# Mutating a minibinder against a cyclophilin-like protein

A histidine sits on a strand of the target, offering a ring that can both pack against a partner and form hydrogen bonds. It belongs to a cyclophilin TM1367-like domain-containing protein from Marispirochaeta, and a 72-residue helical minibinder is modelled against it. All structures and binding outcomes here are computed predictions, not measurements.

Target sequence: MKIIISVAGQELEGELFDTALGREVAGILPLSGHASPWGDELYFSMPISPEVEKPQIDMEVGDLAYWPPGNAFCIFYGPTPASTGSKPRIASEGEVFGRIIGDATVLKGCRGGKVEVRAK

Starting binder: NLREKIAMLEAEIAELETKPNELPYMLYLVYQQPPGKKRKKTAKMLSKMFQKAAAQFEEANQEKDRAEAALQ

Structure prediction before any mutation:
Amino acid sequence: MKIIISVAGQELEGELFDTALGREVAGILPLSGHASPWGDELYFSMPISPEVEKPQIDMEVGDLAYWPPGNAFCIFYGPTPASTGSKPRIASEGEVFGRIIGDATVLKGCRGGKVEVRAK
Amino acid sequence: NLREKIAMLEAEIAELETKPNELPYMLYLVYQQPPGKKRKKTAKMLSKMFQKAAAQFEEANQEKDRAEAALQ
């Protein structure tokens, strides 16, 4: 499913994967909140608590992932405080459910703010 | 007045941002420990603290949004 993410003065196209988690996220769109940065990650809470089937710690730039401790929608665009190098790492086991289509690094330096996610 | 309310909410939001940013790192550190009952209990406590702080942050932001809209 194609989506639009509006945050930090940017509109970014994304894609939700055809997985159980990706379909759960698709089912709650349109979604909004106020994103906070964590290194080169933005996150905000979702009103769902899905199961993690494919746990991951290492992420890629452009990944959209679920973080269970915060029920969070996470957007990765560079290294985080959990990173050991230049690649993103989530704070604890989460699951990737989608990706940014295009250059996610346009989000570098943002302070967060209102975020909206909608179906394209 | 609404301008004073917005300024108070901006200060509250700034304070609330500090805790949500620190708590993911604390959870990262906890998960560096071996799996076990103690780690699970500590992680659950920190997750609850994070969810409470995140809810307060979101509520304060929503209240600020409403106050700003009322100023229009």

Each step mutates the reference, the best binder so far. Mutated residues are the binder's, and the residues they touch are the target's.

## N21S+F57H+D65E

Asn21 hydrogen-bonds to Trp38 and Tyr43, while Phe57 packs against His34 and Asp65 hydrogen-bonds to it. What does changing all three do?

The combination is predicted to be tolerated, without gain, so the reference stays. Ser21 loses the Tyr43 bond, which a new salt bridge from Glu65 to Lys114 may offset.

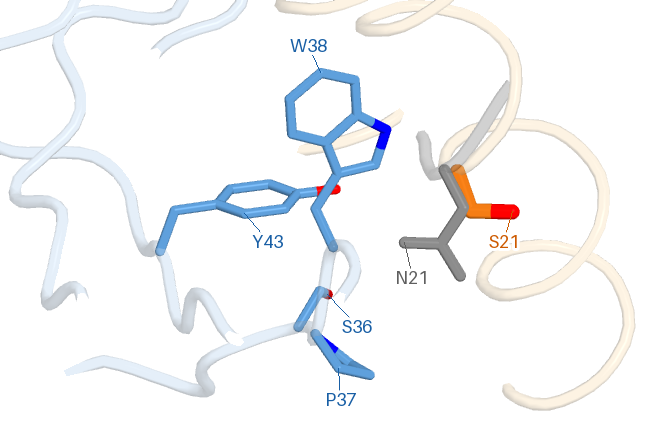
N21S near target Trp38 and Tyr43, with the old side chain gray, the new one orange and target residues blue. Here and below, any dashes link polar atoms that lie close in one sampled model; some don't hold up in repeat predictions, and the text doesn't count them.

## F57H

What if only Phe57, resting against His34, becomes histidine?

Predicted binding is about the same, and the mutation is not kept. His57 still touches His34, so either ring seems to serve.

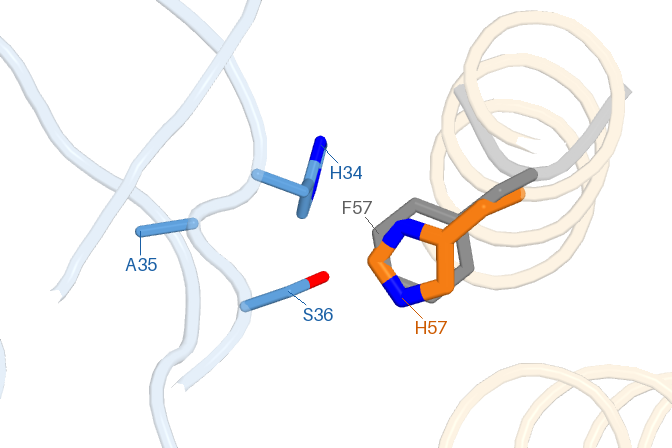
F57H beside target His34, Ala35 and Ser36.

## Y25I

Tyr25, on the first helix, lies against Trp38 and Pro81. How does isoleucine compare?

The modelled interaction gets weaker. Ile25 keeps Trp38 but misses Pro81, and binder Tyr28 loses Ala91. The shorter side chain probably cannot span this surface.

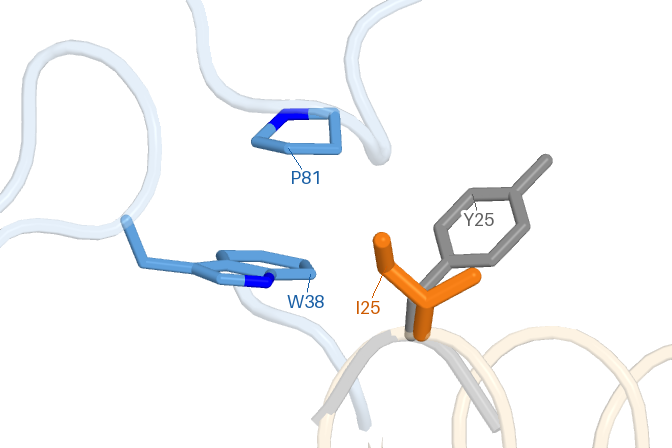
Y25I with target Trp38 and Pro81.

## Y28L+Y31H+D65S

Tyr28 covers Ala82 and Ala91, Tyr31 meets Ser92, and Asp65 bonds to His34. What happens with smaller residues at each?

The variant is predicted to bind far more weakly. It has no reliable placement on the target, so contacts cannot identify the cause.

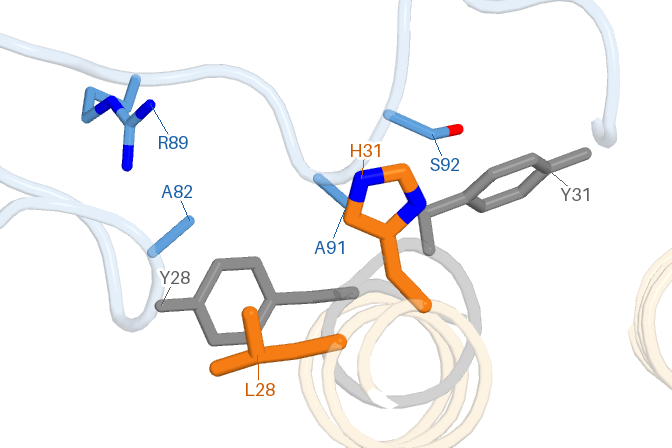
Y28L+Y31H overlaid on the reference pose, near target Ala82, Ala91 and Ser92.

## N61Q

Asn61, on the second helix, touches His34. Does lengthening it by one carbon matter?

The mutation is predicted to be damaging. Gln61 still touches His34, leaving the loss unexplained by the contacts.

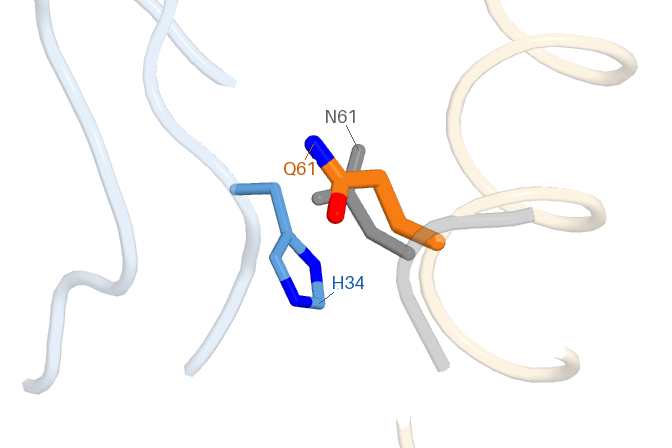
N61Q next to target His34.

## L27W+F50W+F57Q

Leu27 contacts Trp67 and Pro69, Phe50 nestles against Tyr43, Trp67 and Gly70, and Phe57 meets His34. How do two tryptophans and a glutamine fare?

This is a much poorer predicted binder, with an uncertain pose. The larger rings may crowd the area around target Trp67, though no mutation is isolated.

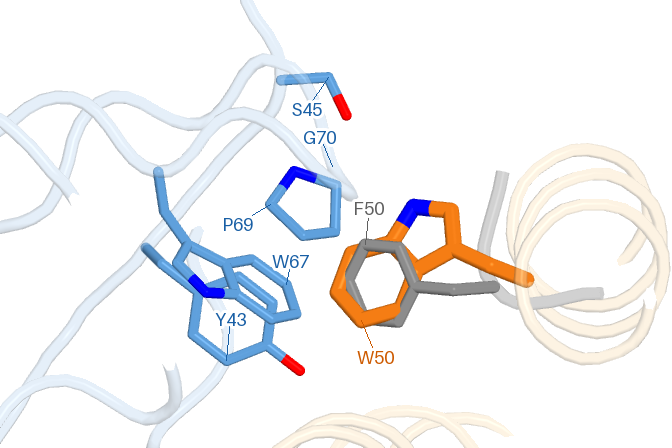
F50W among target Tyr43, Trp67 and Gly70.

## Y28L

Tyr28 lies over Ala82 and Ala91. What does leucine do on its own?

The design is predicted to bind more weakly. Leu28 reaches only Ala82, suggesting that a flat ring covers these small loop residues better.

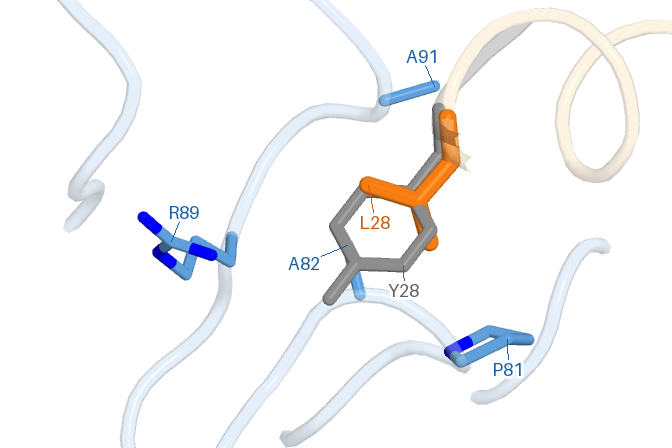
Y28L near target Ala82 and Ala91.

## Y28F+Y31Q+E58K

Tyr28 touches the same alanines and Tyr31 touches Ser92. Glu58 sits against Gly33 and His34, hydrogen-bonding to the histidine's backbone and ring. What follows from replacing them together?

The modelled interaction gets far weaker. Phe28 and Gln31 preserve their packing, but Lys58 only grazes Ser45, and binder Asp65 loses its His34 bond. Reversing the charge at 58 is the likeliest cause, since lysine cannot accept hydrogen bonds as glutamate does.

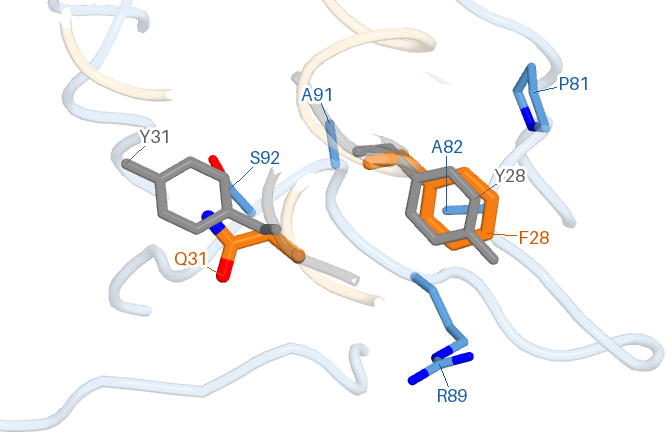
Y28F+Y31Q with target Ala82, Ala91 and Ser92.

## E58R+N61T+D65E

Glu58, Asn61 and Asp65 all contact His34 from successive helical turns. What if the whole row changes?

The change is predicted to be very damaging. Arg58 bonds to Ser45, Thr61 has no lasting contact, and Glu65 just brushes Lys114. Elsewhere on the binder, Glu17 picks up His34, Pro24 gains Tyr43, and Asn21 loses its backbone bond to Trp38, suggesting an unfavorable shift in position.

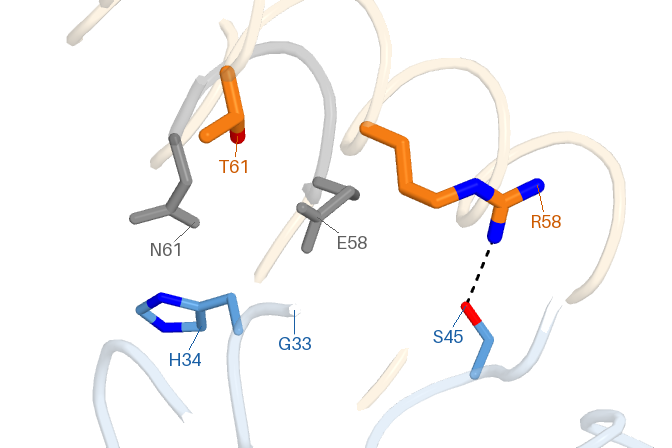
E58R+N61T around target Gly33, His34 and Ser45.

## P24F+F50V+F57S

Pro24 touches Trp38 and Trp67, Phe50 meets Tyr43, Trp67 and Gly70, and Phe57 meets His34. What comes of adding one aromatic ring and removing two?

Predicted binding is far weaker, and no dependable pose emerges. Phe24 could be too bulky, or Val50 could leave a gap.

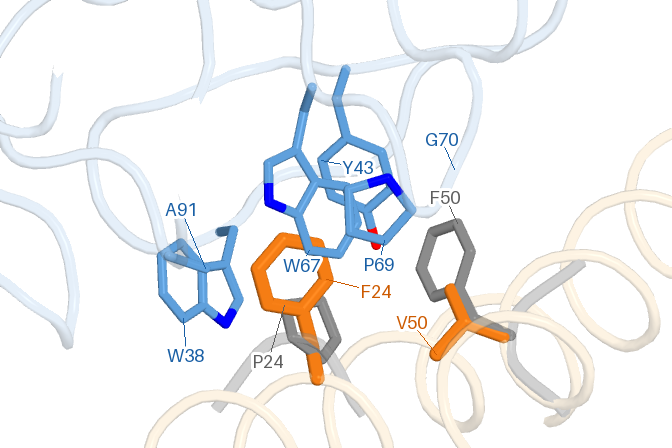
P24F+F50V overlaid on the reference pose, near target Trp38, Tyr43 and Trp67.

## F50T+F57G+D65N

Phe50 rests on the aromatic patch of Tyr43 and Trp67, while Phe57 and Asp65 contact His34. How do threonine, glycine and asparagine compare?

They make a far poorer predicted binder that cannot be placed with confidence. Lost aromatic packing is a plausible reason, and glycine may also loosen the helix.

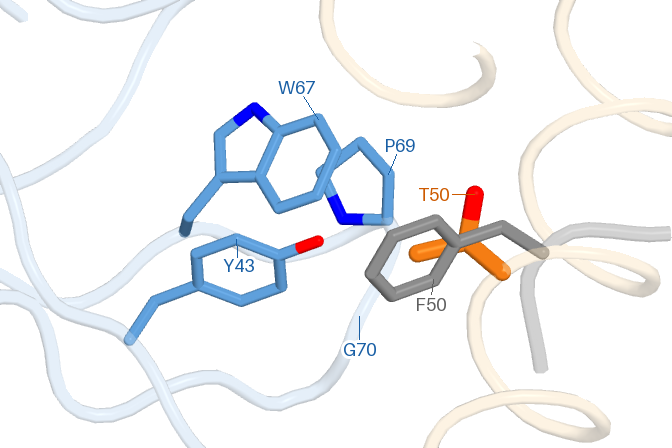
F50T facing target Tyr43, Trp67 and Gly70.

## E58S+N61T

Glu58 hydrogen-bonds to His34, and Asn61 leans against it. What do two small hydroxyl-bearing residues do here?

The pair is predicted to be severely damaging, leaving the pose unresolved. Serine is probably too short to reproduce glutamate's bonds, although Thr61 may contribute.

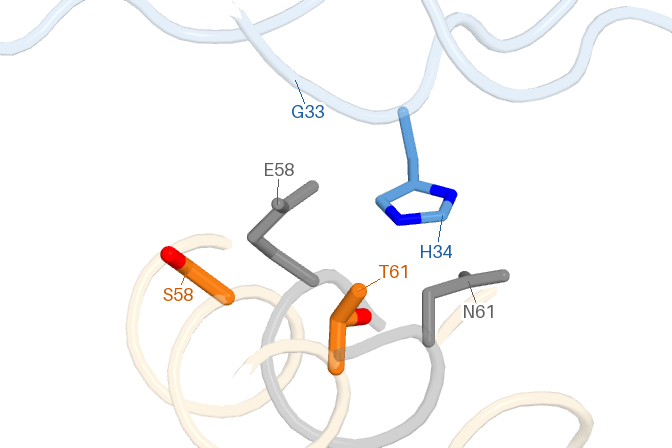
E58S+N61T beside target Gly33 and His34.

## P24I+Y28H+Q33L

Pro24 sits against Trp38 and Trp67, Tyr28 covers Ala82 and Ala91, and Gln33, in a binder loop, has no stable target contact. What does this trio of mutations do?

The variant is predicted to bind far more tightly and becomes the reference. Ile24 adds Tyr43 to its contacts, while His28 keeps both alanines and hydrogen-bonds to the Ala91 backbone. Leu33 still has no steady partner. Binder Asn21 gains a bond to the Pro37 backbone, and Leu27 loses Pro69.

Isoleucine's branched, nonpolar side chain may fill the aromatic patch better than proline, but the credit cannot be divided among the mutations.

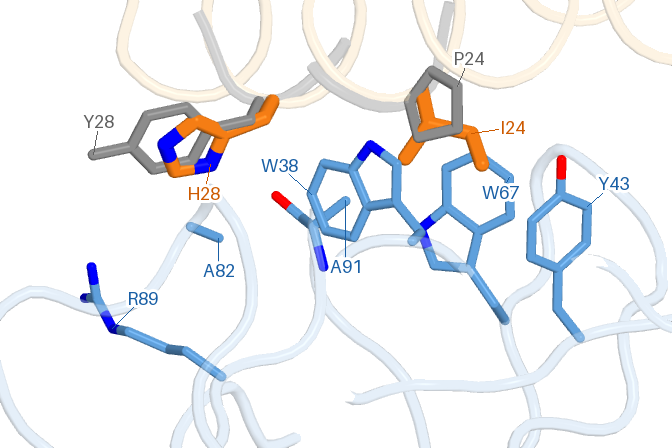
P24I+Y28H with target Trp38, Tyr43, Trp67, Ala82 and Ala91.

## L27Q+T42A

Leu27 now touches only Trp67, and Thr42, on the second helix, makes no persistent target contact. How do glutamine and alanine fare?

The pair is predicted to be advantageous and is carried forward. Gln27 reaches both Trp67 and Pro69. Binder Tyr31 gains packing with Ile57 and Glu93 and a hydrogen bond to the latter, while His28 loses its Ala91 bond. Broader contact with the target's loops may explain the gain, though neither mutation is tested alone.

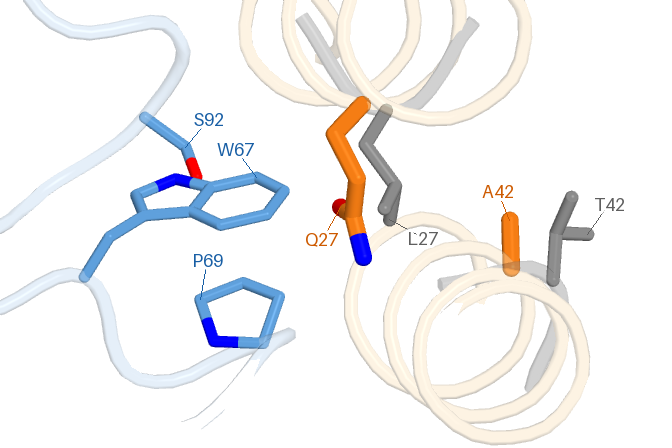
L27Q+T42A shown with target Trp67, Pro69 and Ser92.

## Q27W+H28M+N61T

Gln27 lies against Trp67 and Pro69, His28 against Ala82 and Ala91, and Asn61 against His34. What do less polar replacements bring?

The modelled interaction gets much weaker, with no trustworthy pose to inspect. Trp27 and Thr61 each appeared in earlier damaging combinations, making them suspects without settling the cause.

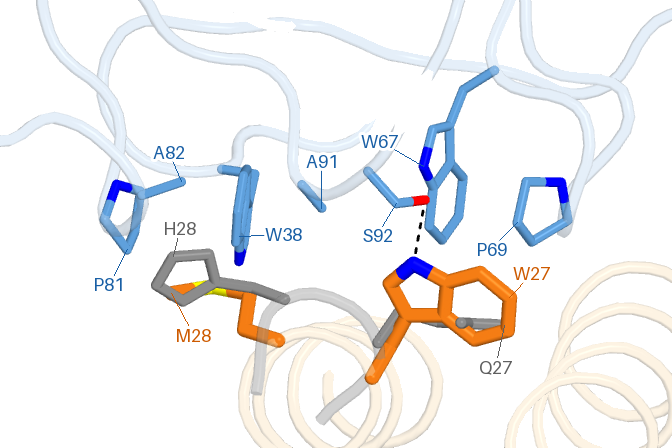
Q27W+H28M near target Trp67, Pro69, Ala82 and Ala91.

## E17P+N21M+E58R

Glu17 touches Ser36, Asn21 bonds to Pro37, Trp38 and Tyr43, and Glu58 bonds to His34. What happens when all three are swapped?

This design is predicted to bind much more weakly, and its placement is uncertain. Proline may disturb the first helix, while methionine and arginine probably cannot reproduce the original side-chain hydrogen bonds.

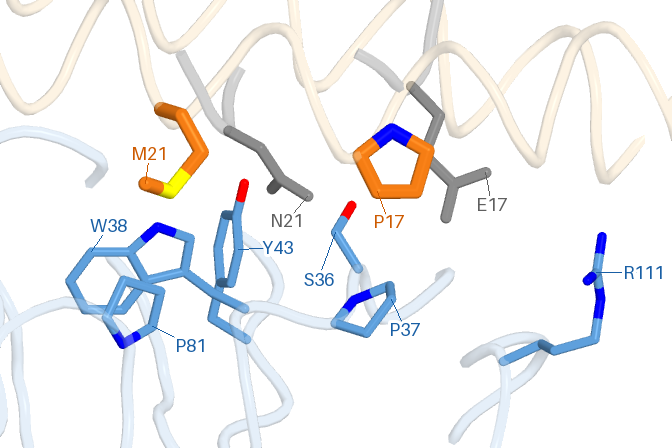
E17P+N21M with target Ser36, Pro37, Trp38 and Tyr43.

## P20M

Pro20, on the first helix, only skims Tyr43. What does a flexible methionine change?

The result is a better predicted binder and becomes the reference. Met20 makes just glancing contact with Ser36 and Tyr43, which hardly explains the gain. Removing proline may instead benefit the helix.

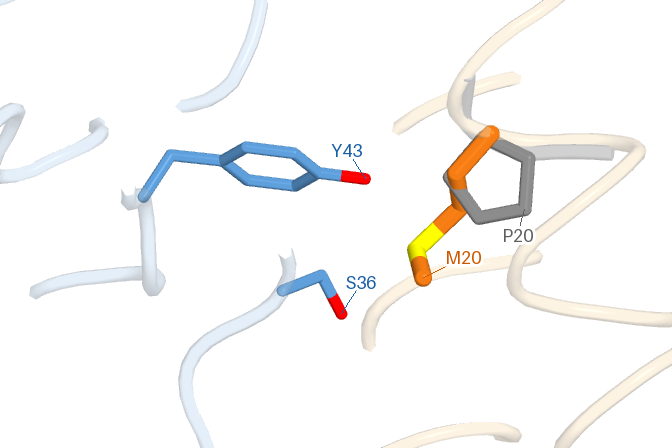
P20M beside target Ser36 and Tyr43.

## P20M+P24I+L27Q+Y28H+Q33L+T42A

The best design overall carries these six mutations. It is predicted to bind far more tightly than the start, with a confidently modelled interface.

Final binder: NLREKIAMLEAEIAELETKMNELIYMQHLVYQLPPGKKRKKAAKMLSKMFQKAAAQFEEANQEKDRAEAALQ

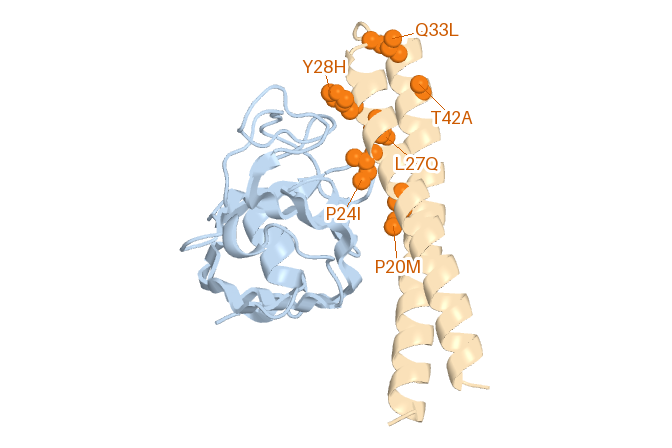
The final complex, with the target pale blue, the binder pale orange and side chains that differ from the start as orange spheres.

## What this target wants

The predictions favor nonpolar packing on target Trp38, Tyr43 and Trp67, supplied by a branched residue at binder position 24 and aromatic rings at 25 and 50. Binder Asn21 adds hydrogen bonds alongside, and methionine is preferred to proline at 20.

Along the target's loops, the favored design uses a ring at 28 to cover Ala82 and Ala91, and a tyrosine at 31 to reach Glu93. Binder Gln27 rests against Pro69, whose backbone accepts hydrogen bonds from binder Ser47 and Gln51.

At target His34, the models favor glutamate at binder position 58, asparagine at 61, a ring at 57 and an acid at 65. They disfavor Y25I, Y28L and N61Q individually. Every variant replacing binder Phe50 or Glu58 is a far poorer predicted binder, so those substitutions are best avoided, although each was tried only alongside other mutations.